The target here is a Cro/Cl family transcriptional regulator from Pseudomonadota, and the binder is a nanobody, a single antibody domain that meets its target mostly through three loops, CDR1 to CDR3. Everything below, structures and binding outcomes alike, comes from computation; nothing has been confirmed at the bench. Residues are numbered sequentially along each chain.

The target sequence: MSNVNQVIDKAVSIVGSKSALANKLNITKQAVHNWYLASKVPAERCLEIEELTNGAVTCEQLRPDLNWSILRSTSDA
The starting nanobody: QVQLQESGGGLVQAGGSLRLSCAASGSISSDVMWTWYRQAPGKQREWVATMGYNGGLHYASSVEGRFTLSRDNAKNTVYLQMNSLKPEDTAVYYCNLDQRRRRYWGQGTQVTVSS

Here is the predicted structure of the unmutated complex.
Amino acid sequence: MSNVNQVIDKAVSIVGSKSALANKLNITKQAVHNWYLASKVPAERCLEIEELTNGAVTCEQLRPDLNWSILRSTSDA
Amino acid sequence: QVQLQESGGGLVQAGGSLRLSCAASGSISSDVMWTWYRQAPGKQREWVATMGYNGGLHYASSVEGRFTLSRDNAKNTVYLQMNSLKPEDTAVYYCNLDQRRRRYWGQGTQVTVSS
């Protein structure tokens, strides 16, 4: 099992279910399932998931291969 | 309309314990997400712990095994039990509640852990 799939599981658990996550993102449940199969979340979905999970799941955890530092350069309050 | 109030912060020696409270007032549903954050001086705000919408508990790796979330639904309050505290846990701790995709913040409570 890949580390990314464990991170997706965390997001699913926080939001409630794969169906709930798909609904909140306005995508299909199959799209969420495809992330597991690929062990990869599209870059455009990472910020949405971070916001949906109130920061519990981060873009860096979902896509550690990408540079997210510009999102972190300002202080959020 | 919801208001949040954190309490329970203070000064404690390393190895000690504190219990933070986050009390919500106003119209609170049973289907909410509670989150604790912390922010140390000169650092970005850090996620600490979340109680998800279905009640699932999730912790940052830096606090897992030491911090425990719980709630008292009768009081609309969540607690963060912080054990085995370290100087690096020193921060202002903020509570956040998400209800019907609206998020409410408390004003924070200071936790200071001396060596």

In the starting model, the nanobody sits over the target's N54 and the residues around it. Binder T35 and N96 hydrogen-bond to that asparagine, Y37 and R103 hydrogen-bond and pack there, and M33 packs against it and the target's T53. R103 also hydrogen-bonds to the backbone of target E51. On another side, CDR2 runs along target residues 13 to 16: Y53 pairs backbone to backbone with I14 and packs on V15, N54 rests on G16, and H58 hydrogen-bonds to S13 and packs on I14. Framework residue W47 covers the target's K10 and A56, while R45 lies against D76. Each mutant below is compared with the current lead, which at first is this starting design.

The first mutant is M33T, in CDR1. M33 packs its long, greasy side chain on the target's T53 and N54. Note on M33T: predicted binding goes down, and by a lot. The lead stays as it was. The model no longer finds a trustworthy placement for the mutant, so there are no new contacts to read. Threonine is shorter and more polar, and probably can't fill the space methionine did.

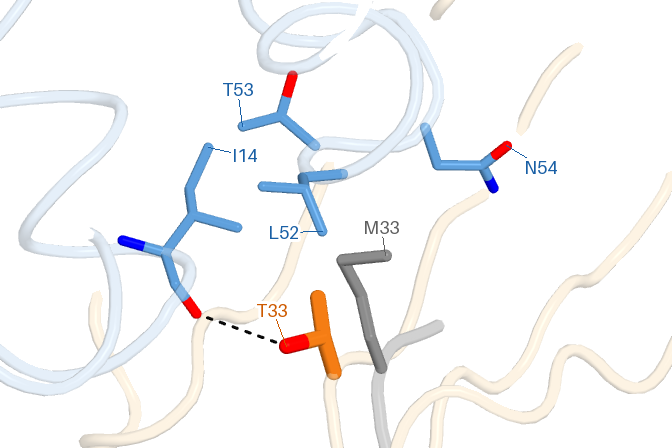
Close-up of M33T near target residues I14, L52, T53 and N54, with the old side chain in gray, the new one in orange and the target's residues in blue. Here and below, any dashes link polar atoms that lie close in one sampled model; the text goes by what most predictions agree on, which may be fewer bonds.

Next is R102V, in CDR3. R102 has no steady contact with the target. If R102V is engineered into this binder, the target is predicted to find it a tighter partner, and the mutant becomes the current lead. V102 doesn't make a steady contact either, so the interface doesn't explain the gain. Removing a positive charge from an arginine-rich loop may help, but that is a guess.

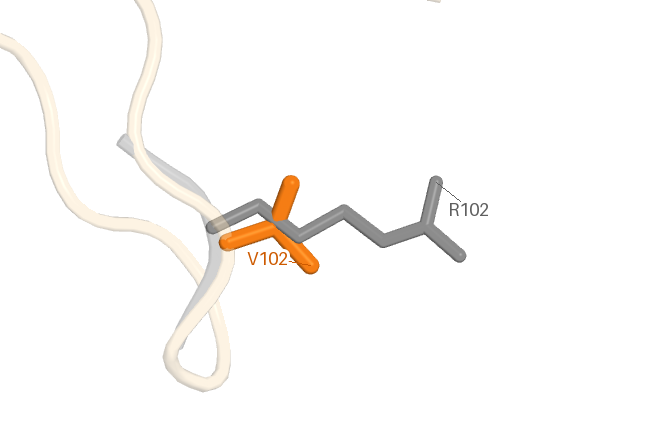
Close-up of R102V, with no target residue close enough to be drawn.

G52N changes a CDR2 glycine that only grazes the target's I14. The G52N mutant should, by the prediction, bind the target far less tightly than the current lead, which is kept. The model can't place the mutant reliably. Glycine has no side chain, so the likely problem is the bulk that asparagine adds so close to the target.

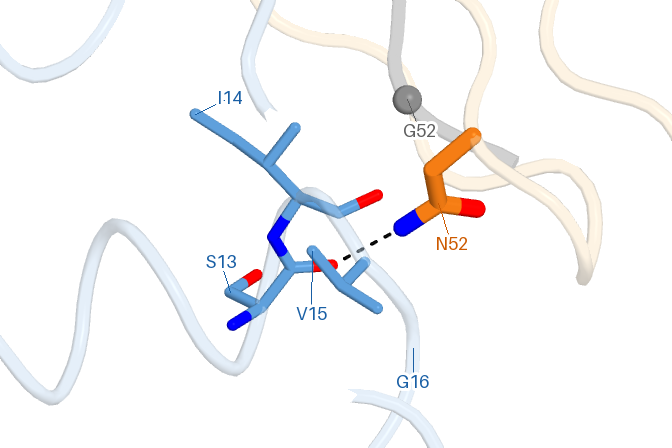
Close-up of G52N beside target residues S13, I14, V15 and G16.

T50E is also in CDR2. T50 is small and lightly touches the target's I14, T53 and A56. After T50E, the binder is predicted to show a large loss in affinity relative to the current lead, which doesn't change. Again no dependable pose comes out. Glutamate is larger and negatively charged, a probable mismatch for a spot lined by small or greasy residues.

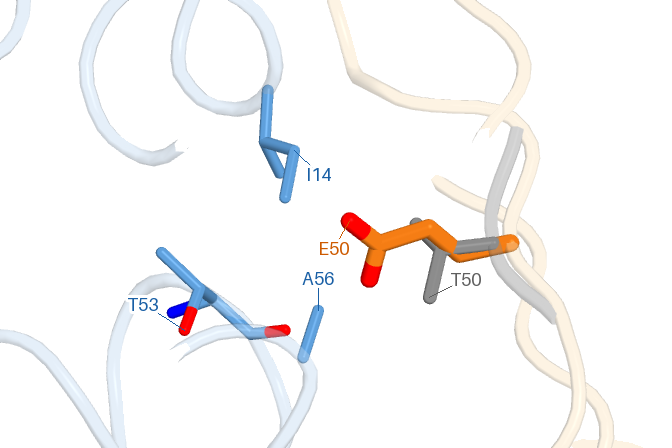
Close-up of T50E, laid onto the earlier design's pose, near target residues I14, T53 and A56.

T35A moves back to CDR1. T35 hydrogen-bonds to the target's N54 and packs on it. Following T35A, the modelled complex shows severely impaired binding, and the lead stands. The mutant's position on the target is left uncertain. Alanine has no hydroxyl, so it can't replace the hydrogen bond threonine made through its side chain, which is the likeliest cause.

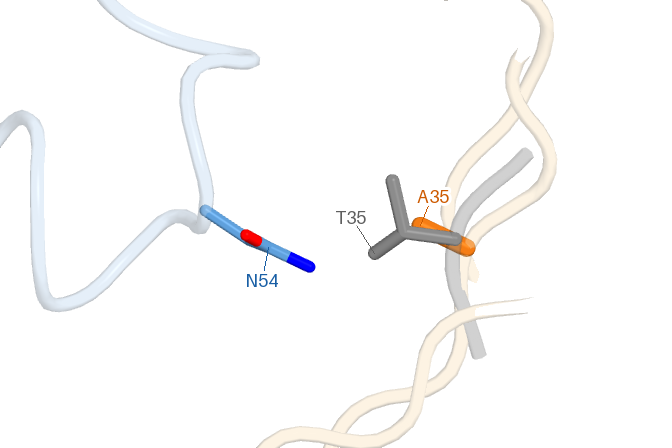
Close-up of T35A beside the target's N54.

The next mutant carries a pair of CDR2 substitutions, Y53K and N54R. Y53 shares a backbone hydrogen bond with the target's I14 and packs its ring on V15, while binder N54 hydrogen-bonds to the backbone of G16. Note on Y53K with N54R: predicted binding goes down sharply, so the lead is kept. No credible pose survives. Trading an aromatic ring and a compact amide for two long, positively charged chains probably suits this surface poorly, but the pair can't show which substitution does the harm.

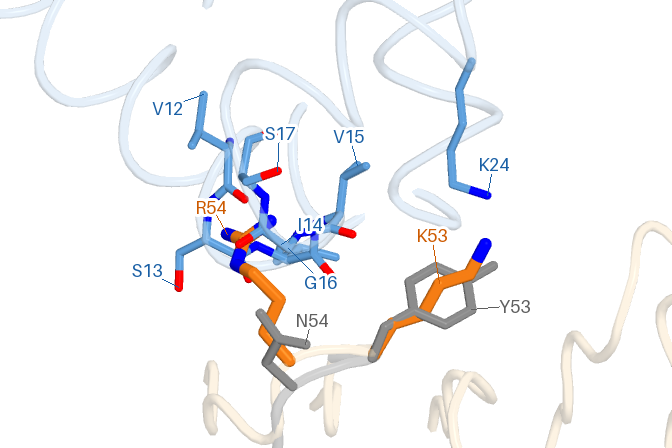
Close-up of Y53K and N54R, laid onto the earlier design's pose, around target residues I14, V15 and G16.

T35I returns to the CDR1 threonine that hydrogen-bonds to and packs on the target's N54. If T35I is engineered into this binder, the target is predicted to find it a much looser partner, and the lead holds. The model has no firm placement to offer. Isoleucine is greasy and, like alanine, has no hydroxyl, so the loss of a polar partner for N54 would account for either substitution.

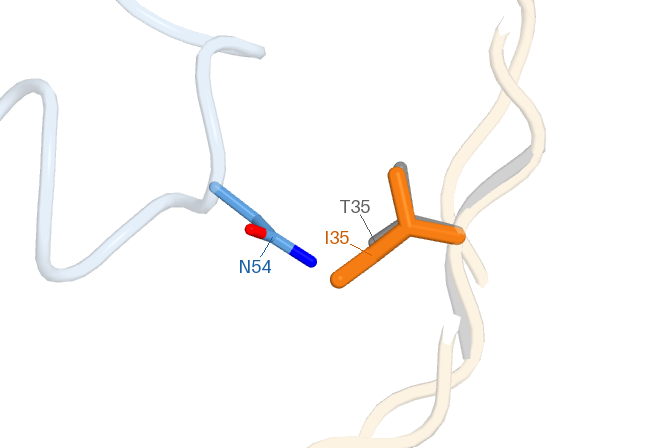
Close-up of T35I, laid onto the earlier design's pose, beside the target's N54.

D98R flips a charge in CDR3. D98 has no steady contact with the target, though the negatively charged E51 is within reach of this loop. The D98R mutant should, on the computed ranking, bind the target more tightly than the current lead, and it takes over that role. R98 forms a salt bridge with E51 and hydrogen-bonds to its backbone. R103 gains a salt bridge to E51 as well, while Y37 loses its side-chain hydrogen bond to N54. Opposite charges attract, which is the natural reading of the gain.

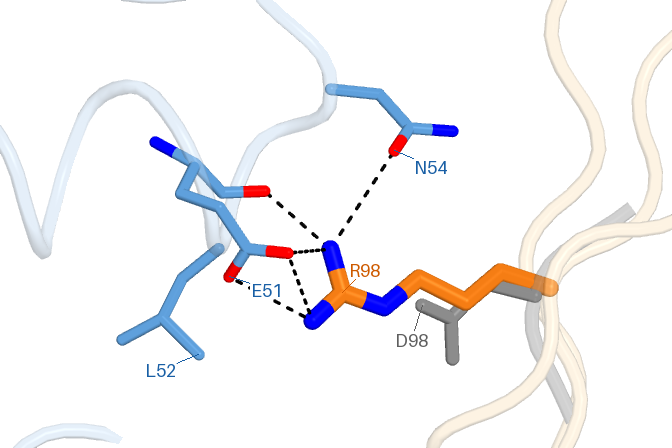
Close-up of D98R near target residues E51, L52 and N54.

G52L revisits the CDR2 glycine that skims the target's I14. After G52L, the binder is predicted to show a heavy loss in affinity relative to the current lead, which remains in place. The pose is too uncertain to interpret. Leucine is greasy where asparagine is polar, so size looks like the more likely shared problem.

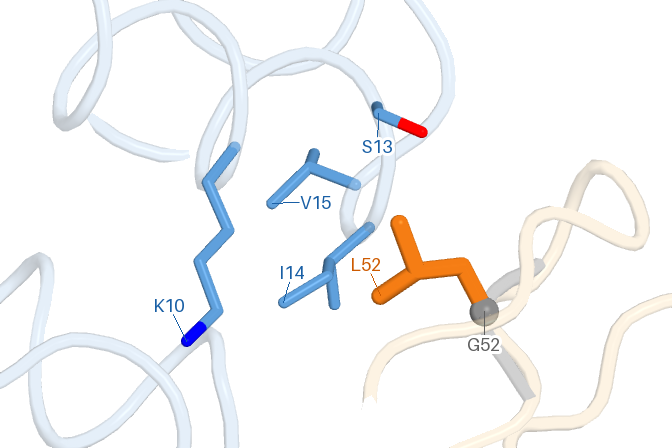
Close-up of G52L, laid onto the earlier design's pose, around target residues K10, S13, I14 and V15.

N96Y sits at the base of CDR3, where N96 hydrogen-bonds to the target's N54. Following N96Y, the modelled complex shows impaired binding, a plain step down rather than a collapse, and the lead is unchanged. Y96 packs on N54 without that hydrogen bond. R103 loses its hydrogen bonds to N54 and to the backbone of E51, though R98 now packs on L52. The bulkier ring probably costs more polar contact than its packing returns.

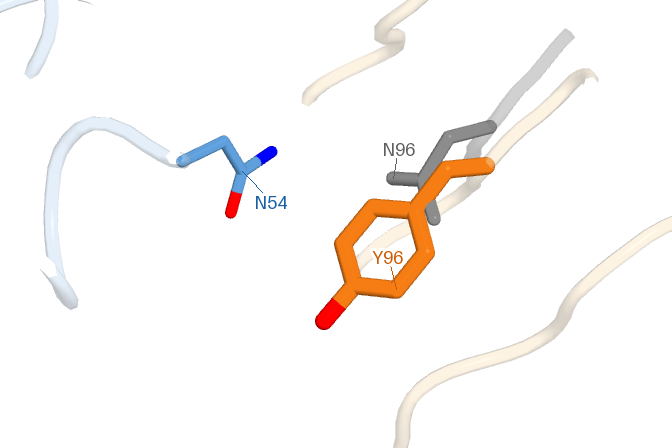
Close-up of N96Y beside the target's N54.

G52K puts a long, charged chain at the same CDR2 glycine, still only brushing I14. Note on G52K: predicted binding goes down, again by a wide margin, and the lead stays. No reliable pose emerges. Polar, greasy and charged replacements have now all been tried here, and added bulk is the simplest explanation that fits them all.

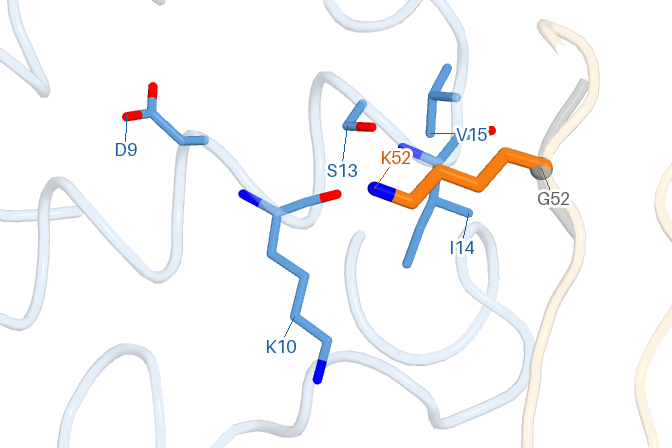
Close-up of G52K, laid onto the earlier design's pose, near target residues K10, S13, I14 and V15.

Another paired mutant combines G56D in CDR2 with R103H in CDR3. G56 just reaches the target's S13, while R103 forms a salt bridge with E51 and hydrogen bonds to N54 and the backbone of E51. If G56D and R103H are engineered in together, the target is predicted to find the binder a tighter partner, and this mutant becomes the current lead. D56 hydrogen-bonds to S13, whereas H103 keeps only faint contact with E51 and N54. M33 shifts its packing from T53 to I14, and R98 packs on L52. The new bond to S13 may help, but the substitutions came together, so neither can claim the gain.

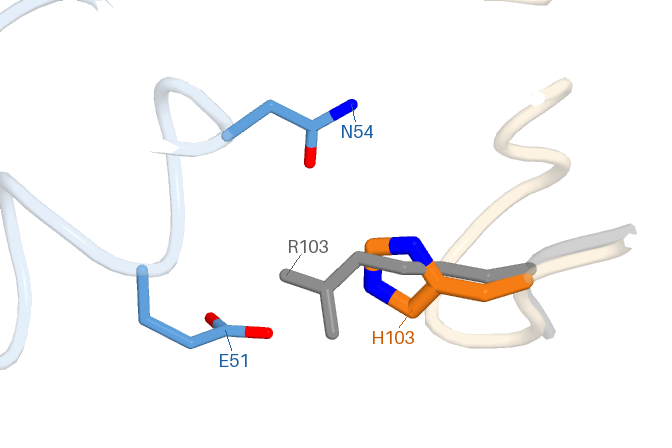
Close-up of R103H, from the mutant that also carries G56D, near target residues E51 and N54.

L57T is in CDR2, at a leucine with no steady contact with the target. The L57T mutant should, by the prediction, bind about as well as the current lead, so the lead isn't replaced. T57 doesn't touch the target steadily either. R98 no longer packs on L52, but that costs little in the prediction. A side chain pointing at nothing on the target probably has little to lose.

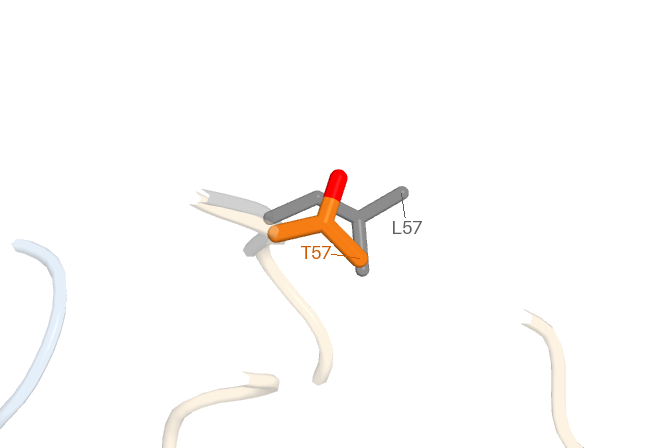
Close-up of L57T, with no target residue close enough to be drawn.

R101N is in CDR3, where R101 forms a salt bridge with the target's E51 in the current lead. After R101N, the binder is predicted to show a gain in affinity over that lead, and it takes its place. N101 has no steady contact, so a salt bridge is gone. R98, however, adds a hydrogen bond to the backbone of L52 and still pairs with E51. Perhaps one well-placed arginine is enough for that glutamate, though the contacts alone don't settle it.

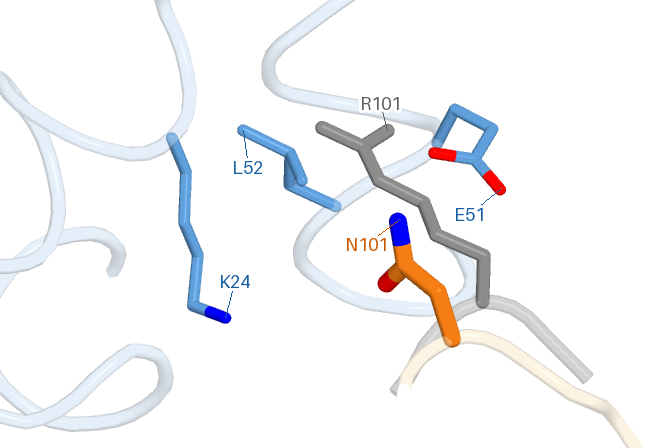
Close-up of R101N near target residues K24, E51 and L52.

D56N tests the CDR2 aspartate that hydrogen-bonds to the target's S13. Following D56N, the modelled complex shows impaired binding, a plain loss, and the lead is kept. N56 still hydrogen-bonds to S13, so that contact doesn't explain the drop. What has gone is the negative charge, which may matter in its own right.

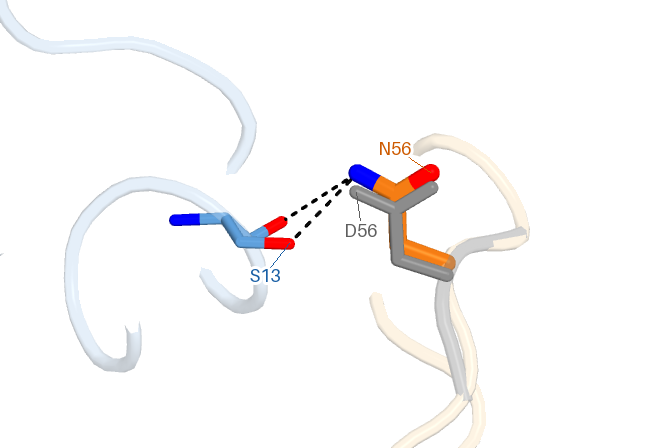
Close-up of D56N beside the target's S13.

N54Y alters the CDR2 asparagine that hydrogen-bonds to the backbone of the target's G16. Note on N54Y: predicted binding goes down, plainly but not drastically, and the lead remains. Y54 packs on G16 instead. D56 now packs on S13 and hydrogen-bonds to the backbone of I14, but H58 loses its hydrogen bond to S13. The larger ring seems to give up useful polar contacts for packing that doesn't make up for them.

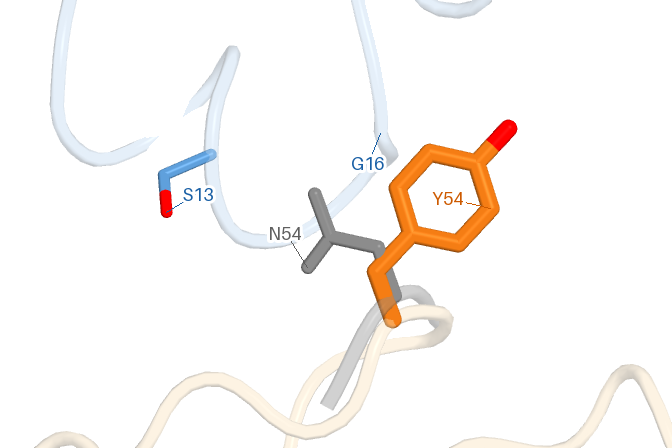
Close-up of N54Y near target residues S13 and G16.

That leaves the R101N mutant as the best design overall. It carries G56D, D98R, R101N, R102V and R103H, and is predicted to bind far better than the starting nanobody.

The best design: QVQLQESGGGLVQAGGSLRLSCAASGSISSDVMWTWYRQAPGKQREWVATMGYNGDLHYASSVEGRFTLSRDNAKNTVYLQMNSLKPEDTAVYYCNLRQRNVHYWGQGTQVTVSS

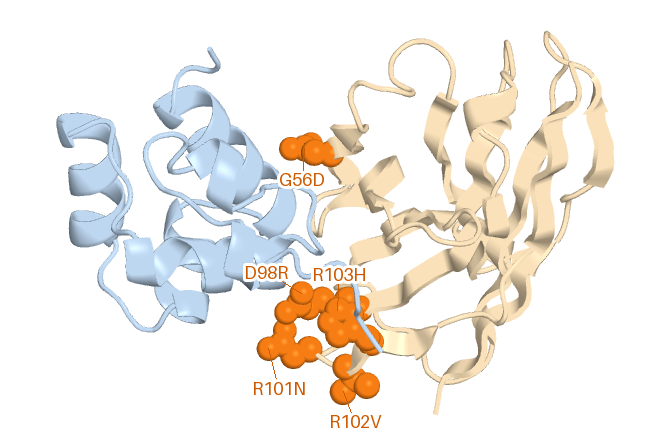
The whole final complex, with the target in pale blue, the binder in pale orange and the side chains that differ from the start shown as orange spheres.

So what does this target want from a binder? Around its N54, the predictions favor small polar side chains: a threonine at 35, since alanine and isoleucine both fail badly, and an asparagine at 96 rather than a tyrosine. Beside them, M33 should stay long and greasy, at least in preference to threonine.

Along target residues 13 to 16, the predictions favor a compact CDR2. Position 52 should remain glycine, as every larger residue tried there is strongly disfavored, and position 50 should not become glutamate. Binder N54 does better than tyrosine beside the target's G16. Keeping Y53 also looks prudent, though it was only changed together with N54. At 56, aspartate beats asparagine; its advantage over glycine is less certain, because that change came with R103H.

At the target's E51 and L52, the predictions favor a positive charge at position 98, where arginine reaches both residues. More arginines nearby aren't automatically better: replacing those at 101 and 102 is predicted to help, although the contacts don't fully explain why. The broad lesson is to match N54 with small polar groups, meet E51 with a well-placed positive charge, and keep bulk away from the tight stretch of CDR2 facing I14.